# Fitting a minibinder to a glycerol-3-phosphate responsive antiterminator

This site on the Eubacteriales glycerol-3-phosphate responsive antiterminator mixes oily side chains with charged groups and exposed loop backbone. A binder must cover the nonpolar surface without stranding polar groups away from water. All structures and binding effects here are computed predictions rather than laboratory measurements.

Target sequence: MNQEFVEALERNPVIAAIFDSSDLEEALASPCEVIFLLSGNICELKELIHRVHAAGKKMYIHIDLLEGVANDRSAIQFLKTHFYPDGIITTKAVVAKHAREEGVFVIQRFFLLDSKSYETVRKTVKNGDADAIEILPGILPEIIHQISQCSSVPVIAGGLIRTKKNAMDSLAMGAMGVSTSCKTLWNM

Starting 63-residue minibinder: MSEFFRRLADRYGPDQAFIYEAARGRLRNAWLRRNGREPTEAELDAVVERYAERVDRSRRRRR

Here is the predicted structure of the unmutated complex.
């Protein structure tokens, strides 16, 4: 499970972050192997996932931002058994816990606003409470370095990654992947 | 620029070589767990080289 995510990012560490189905065609045409769906609704979801899998790629779905789906354990179980996403993304520790209990790969997303949010990330990676983490903003290479040194799970840099230098700096400091909605970076 | 990195960049291009080199820290940690000692610079270069070759092979197969 973790191995497939890691292997895809080893082949191409750039994650295509998309906000609606109109961006999917361009993401599928890109070298990116991992796609994050950061907005959407349940009515389109099955087809989107099917198209991604038909292209040999993986899709992770931000469940907090998915219209028509609750964030409880039953909703996660329903997504697992009927839609077969490669995993979910959530900012909420309780949702991450539900996902792990259901055997669903979970990426926990953290916004680094202050020292308290930083310590929460450290605790999460130390305890292994998520299968991977995403740190926002993704342009803080020293913070990425610090977290990567103590993390037992992949660290993804996301948010405000707009240039090749932004992406490369975070990768050099230990990010396993970089998430960006900047389409030119999908083809870097 | 190190001689090792130059060889990597000559084979894979500078961007891809940079990405492979970025894995060095993770590979050192795995070596330490497996072998119980720090690798020499030559040993770690060899590990990075094998890593790059494995990943490059995987990338070509998916084309």
């Amino acid at each position: 499970m973790n191995q497939e995510f890691v292997e895809a990012l080893e082949r191409n560490p750039v994650i295509a972050a998309i906000f609606d189905s109109s961006d999917l065609e361009e993401a599928l045409a890109s070298p990116c192997e991992v796609i994050f769906l950061l907005s959407g609704n349940i009515c389109e979801l099955k087809e989107l996932i099917h198209r991604v899998h038909a292209a040999g790629k993986k899709m992770y779905i931000h469940i907090d931002l998915l219209e028509g789906v609750a964030n409880d354990r039953s909703a996660i179980q329903f997504l697992k058994t009927h839609f077969y996403p490669d995993g979910i993304i959530t900012t909420k520790a309780v949702v991450a816990k539900h996902a792990r209990e259901e055997g669903v790969f979970v990426i926990q997303r953290f916004f680094l606003l202050d020292s308290k949010s930083y310590e929460t990330v450290r605790k999460t990676v130390k305890n292994g409470d998520a299968d991977a983490i995403e740190i926002l903003p993704g342009i803080l290479p020293e913070i990425i370095h610090q977290i990567s040194q103590c993390s037992s799970v992949p660290v993804i840099a996301g948010g405000l990654i707009r240039t090749k230098k932004n992406a490369m700096d975070s990768l050099a400091m230990g990010a396993m992947g970089v998430s960006t909605s900047c389409k030119t970076l999908w083809n870097m | 620029m190190s001689e090792f990195f130059r060889r990597l960049a000559d084979r894979y291009g500078p961007d891809q070589a940079f990405i492979y080199e970025a894995a060095r820290g993770r590979l050192r940690n795995a070596w330490l767990r497996r072998n119980g000692r720090e690798p020499t610079e030559a040993e770690l270069d060899a590990v990075v080289e094998r890593y790059a070759e494995r990943v490059d092979r995987s990338r070509r197969r998916r084309r």

Each variant places substitutions in the best binder so far, called the reference.

## R26E/R62K

Problem: Binder R26 rests on target M176. Binder R62 lies against target R11 despite their like charges, salt-bridges to E33 and hydrogen-bonds to G56's backbone. What's the binding outcome of R26E/R62K?

Solution: A large predicted reduction, with no reliable pose. Either reversing a charge or losing arginine's branched hydrogen-bonding tip could be responsible.

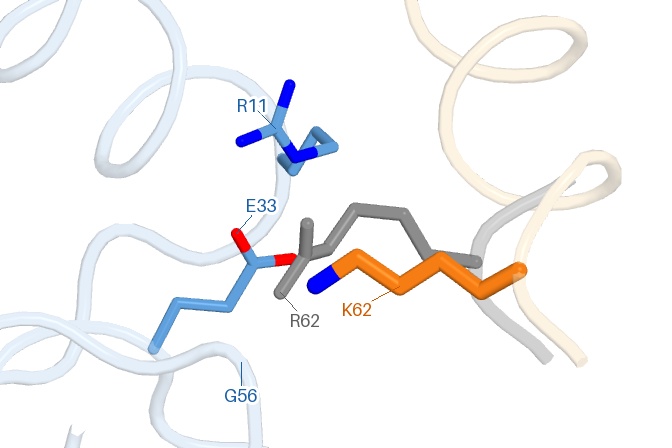
R62K overlaid on the earlier pose, with the old side chain gray, the new orange, and target R11, E33 and G56 blue. These views use one predicted model apiece and draw its polar contacts as dashes; the text follows the consensus of the predictions, so the two can differ.

## D15E/F18R

Problem: On binder helix 2, D15 pairs with target K164, and F18 covers target M168 and A172. What happens to binding with D15E/F18R?

Solution: It likely drops sharply, and the placement becomes uncertain. Putting charge on a nonpolar patch is a plausible cause, though neither substitution is isolated.

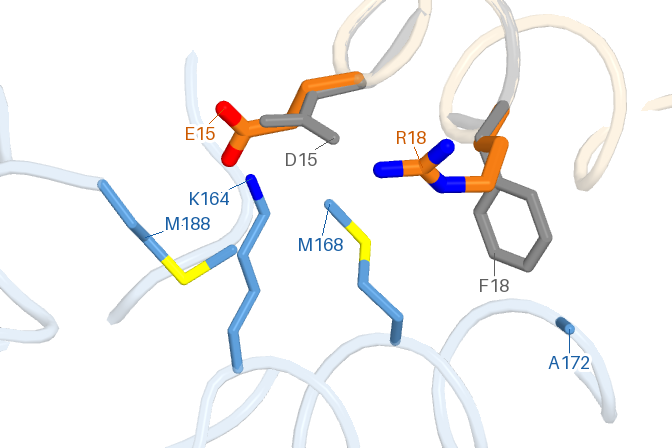
D15E/F18R overlaid on the earlier pose near target K164, M168, A172 and M188.

## F18M/R54Y

Problem: Binder F18 touches target M168 and A172, while R54 on helix 3 salt-bridges to target E10. Does F18M/R54Y strengthen, weaken or preserve binding?

Solution: Weakens it greatly, by this estimate. No convincing complex emerges, perhaps because the ring at 18, the salt bridge or both are missed.

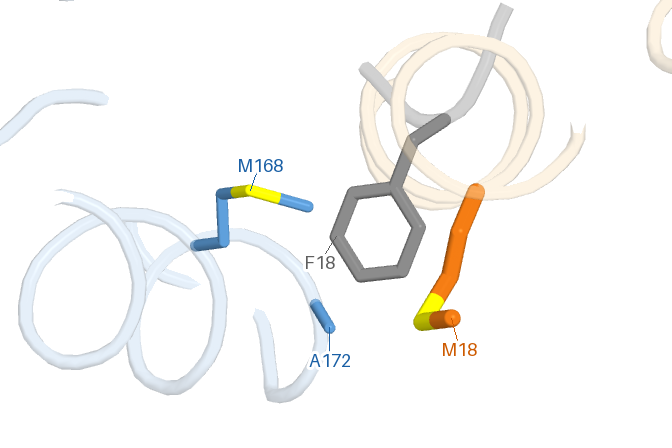
F18M beside target M168 and A172.

## R59S

Problem: R59, on binder helix 3, lies along target R11 and hydrogen-bonds to its backbone. Would R59S bind more tightly or more loosely than the reference?

Solution: More loosely, as modelled. Serine only grazes R11, probably being too short to replace arginine's contacts.

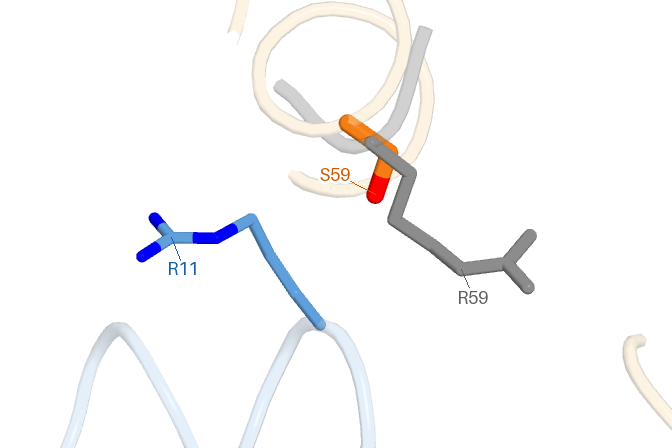
R59S beside target R11.

## F18W

Problem: Binder F18 sits against target M168 and A172. Does F18W undermine what the reference already does well?

Solution: No, it is predicted to build on it, and becomes the reference. Tryptophan reaches target P13, M168 and M188, suggesting that its larger ring fills this nonpolar patch better. Binder I19, R26 and N29 gain contacts with target R11, A175 and S148, respectively. Binder D15 loses its salt bridge, and S58 its packing against target R11.

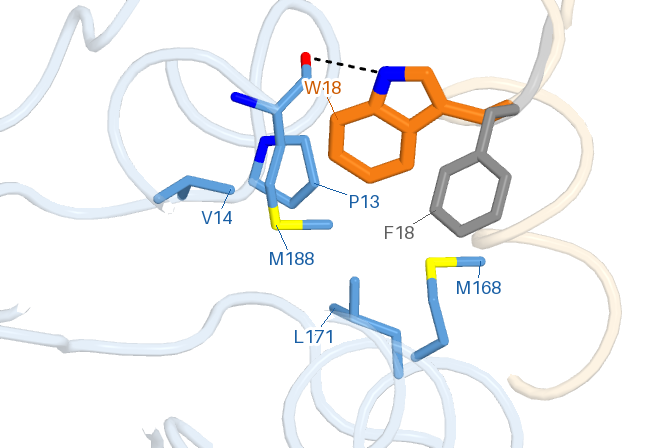
F18W, with the old binder overlaid on the new pose, near target P13, V14, M168, L171 and M188.

## R33A/R59E

Problem: Binder R33, on helix 2, brushes target S148 and Q149, while R59 leans on target R11. What's the binding outcome of R33A/R59E?

Solution: A large computed reduction. Alanine makes no lasting contact, and glutamate scarcely meets R11 despite its opposite charge. Binder V55 and S58 lose contacts with R11, and R62 its bond to target G56. This suggests a loosened helix 3, although R33A may contribute.

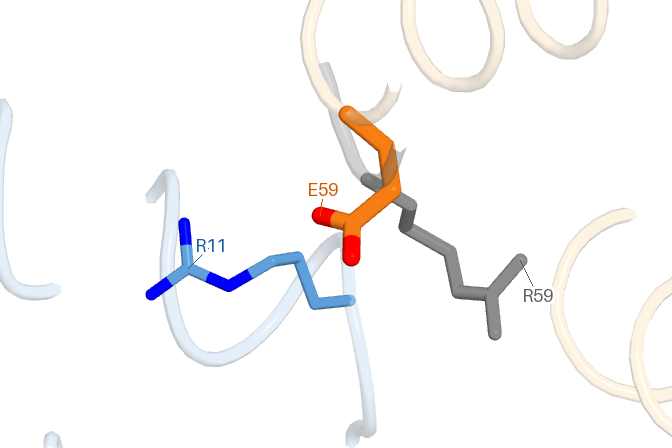
R59E beside target R11.

## R33K

Problem: Binder R33 only skims target S148 and Q149. What happens to binding in the R33K variant?

Solution: It likely stays put, and the reference stands. Lysine rests on target Q149 and hydrogen-bonds to the Q149 and S151 backbones. These bonds may merely replace bonds to water.

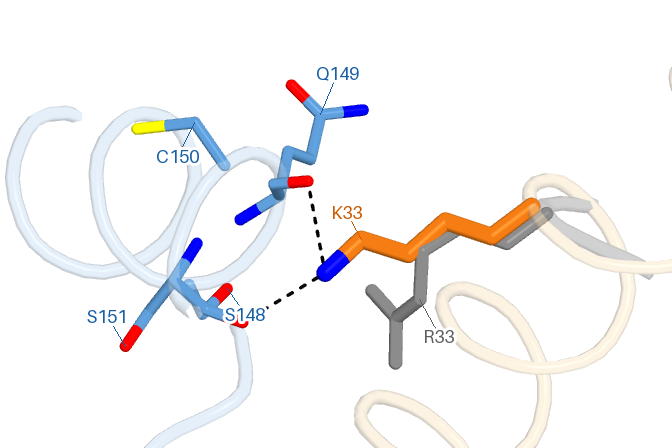
R33K near target S148, Q149, C150 and S151.

## Q16R

Problem: Q16, on binder helix 2, hardly reaches target R11. Does Q16R strengthen, weaken or preserve binding?

Solution: Weakens it, by this estimate. Arginine hydrogen-bonds to the R11 backbone, but binder I19 loses its packing there, possibly a poor trade.

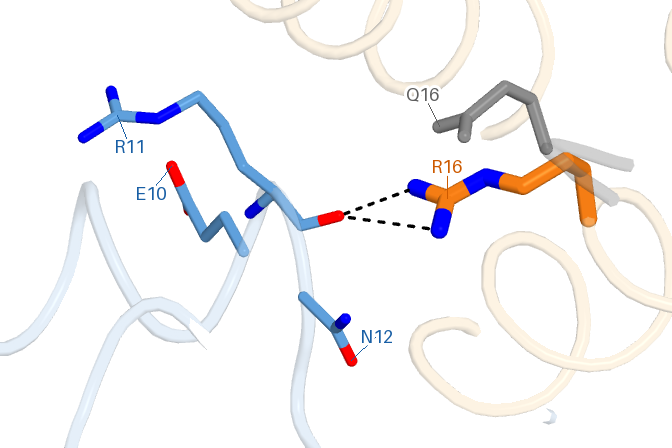
Q16R near target E10, R11 and N12.

## A22V

Problem: A22, on binder helix 2, contacts target L171. Would A22V bind more tightly or more loosely?

Solution: More tightly than the reference, by prediction, so it is carried forward. Valine touches both target M168 and L171, and its extra carbons probably fill spare nonpolar space.

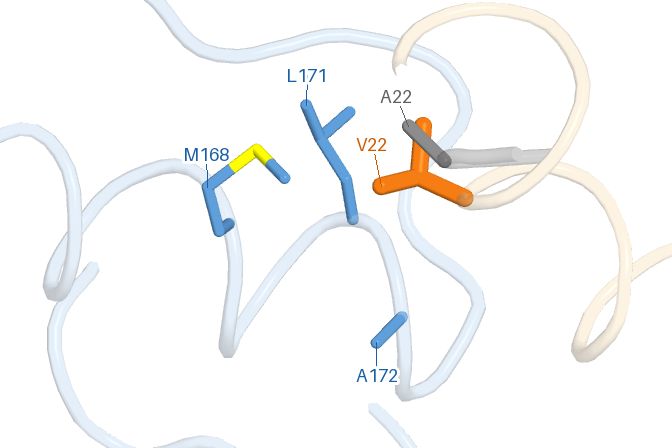
A22V beside target M168, L171 and A172.

## Q16R with V22 present

Problem: Binder Q16 still only grazes target R11. Does Q16R undermine the updated reference?

Solution: No, it is expected to keep pace, though it is not retained. The bond to R11's backbone returns, this time without costing binder I19 its packing, which may explain the difference.

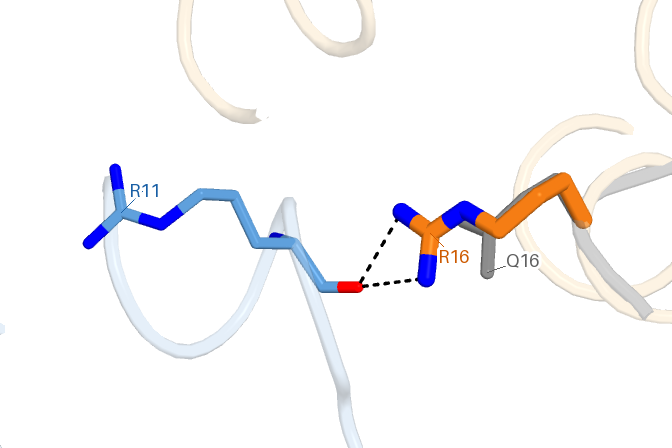
Q16R beside target R11.

## V55T

Problem: V55, on binder helix 3, nestles against target E10 and R11. What's the binding outcome of V55T?

Solution: A large predicted reduction, leaving no dependable pose. Threonine has nearly valine's shape but swaps a methyl for a hydroxyl, which may sit poorly against the carbon stems of these charged residues.

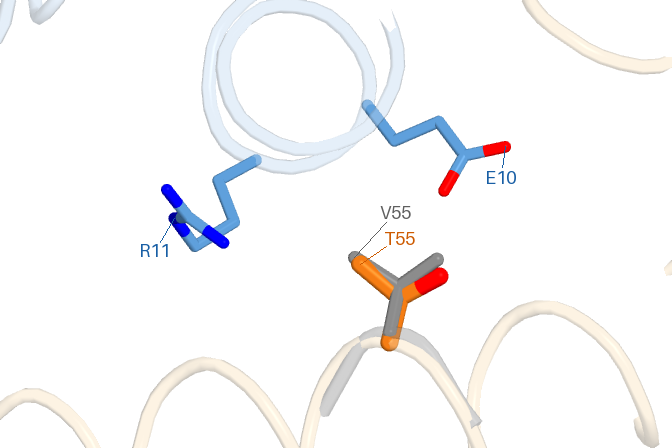
V55T beside target E10 and R11.

## R33F/R62S

Problem: Binder R33 lightly touches target S148, Q149 and S151. Binder R62 flanks target R11 and pairs with target E33. What happens to binding with R33F/R62S?

Solution: It likely falls steeply, and the binder cannot be placed with confidence. Serine presumably forfeits the salt bridge, while phenylalanine cannot hydrogen-bond through its ring; their effects are not separated.

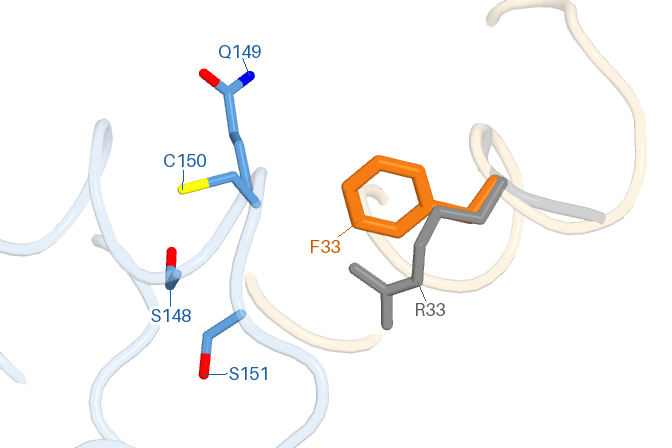
R33F overlaid on the earlier pose near target S148, Q149, C150 and S151.

## Y12F/N29I

Problem: Y12, on binder helix 1, has no stable target contact. N29, on helix 2, hydrogen-bonds to target S148 and touches Q149. Does Y12F/N29I strengthen, weaken or preserve binding?

Solution: Strengthens it, by this estimate, and both substitutions join the reference. Isoleucine lies across target H145, S148 and Q149, F12 remains unengaged, and binder R26 loses contact with target G174. Broader packing may outweigh the lost hydrogen bond, but Y12F could also help through the binder's fold.

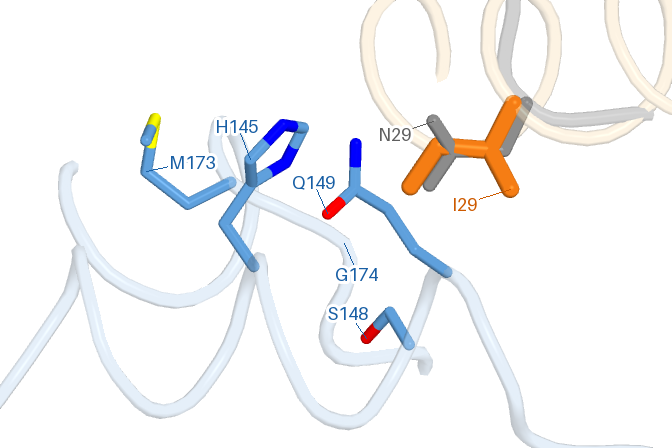
N29I near target H145, S148, Q149, M173 and G174.

## R26Y/R54K

Problem: Binder R26 leans on target M176, and R54 pairs with target E10. Would R26Y/R54K bind more tightly or more loosely?

Solution: Far more loosely, as modelled, with no trustworthy pose to explain why. Tyrosine may fit poorly, or lysine may not reproduce arginine's salt bridge.

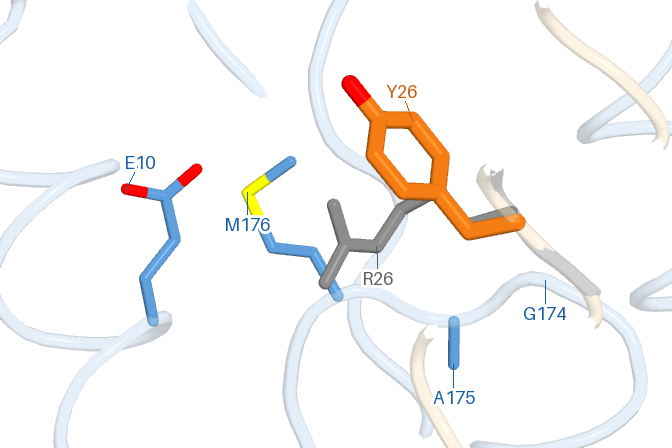
R26Y overlaid on the earlier pose near target E10, G174, A175 and M176.

## R33K/Y51F

Problem: Binder R33 now hydrogen-bonds to the backbones of target S148, Q149 and S151. Y51, on helix 3, rests on target E10. Does R33K/Y51F undermine the reference?

Solution: No, predicted binding keeps pace, and the reference is unchanged. Lysine keeps the S148 and S151 bonds and touches Q149, phenylalanine still covers E10, and binder R26 regains target G174. Both substitutions appear to conserve the useful chemistry.

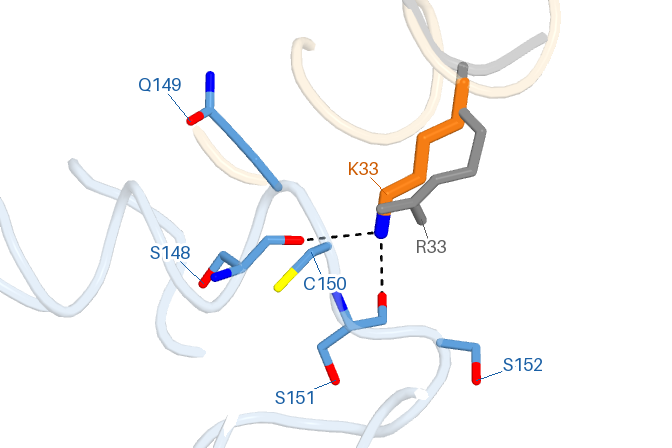
R33K near target S148, Q149, C150, S151 and S152.

## What the target wants

The best design carries Y12F/F18W/A22V/N29I and is predicted to bind far better than the start, with a confidently modelled interface.

Final sequence: MSEFFRRLADRFGPDQAWIYEVARGRLRIAWLRRNGREPTEAELDAVVERYAERVDRSRRRRR

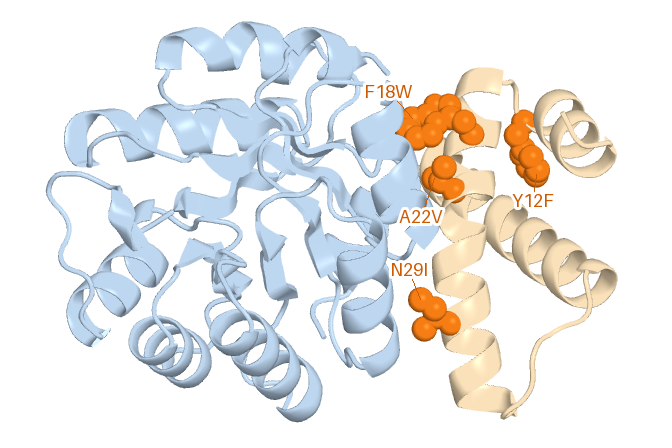
The final complex, with the target pale blue, the binder pale orange and the substituted side chains as orange spheres.

On binder helix 2, the predictions favor nonpolar coverage: tryptophan at 18 against target P13, M168 and M188, and valine at 22 against M168 and L171. Isoleucine at 29, tested only alongside Y12F, extends coverage to target H145. Binder I19 and R26 add packing on target P13 and M176, while position 33 accepts arginine or lysine as a donor to the target backbone.

On helix 3, they favor keeping the original arrangement around target E10 and R11: an aromatic ring at 51, nonpolar valine at 55, hydrogen-bonding serine at 58 and a long arginine at 59. Binder R54 and R62 supply salt bridges to target E10 and E33.

The predictions argue against a hydroxyl at 55 or a short side chain at 59, and arginine at 16 offers no gain. They also discourage charge at 18 and replacing R26, R54 or R62, though that evidence comes only from paired substitutions. Overall, they favor fuller packing over simply adding hydrogen bonds.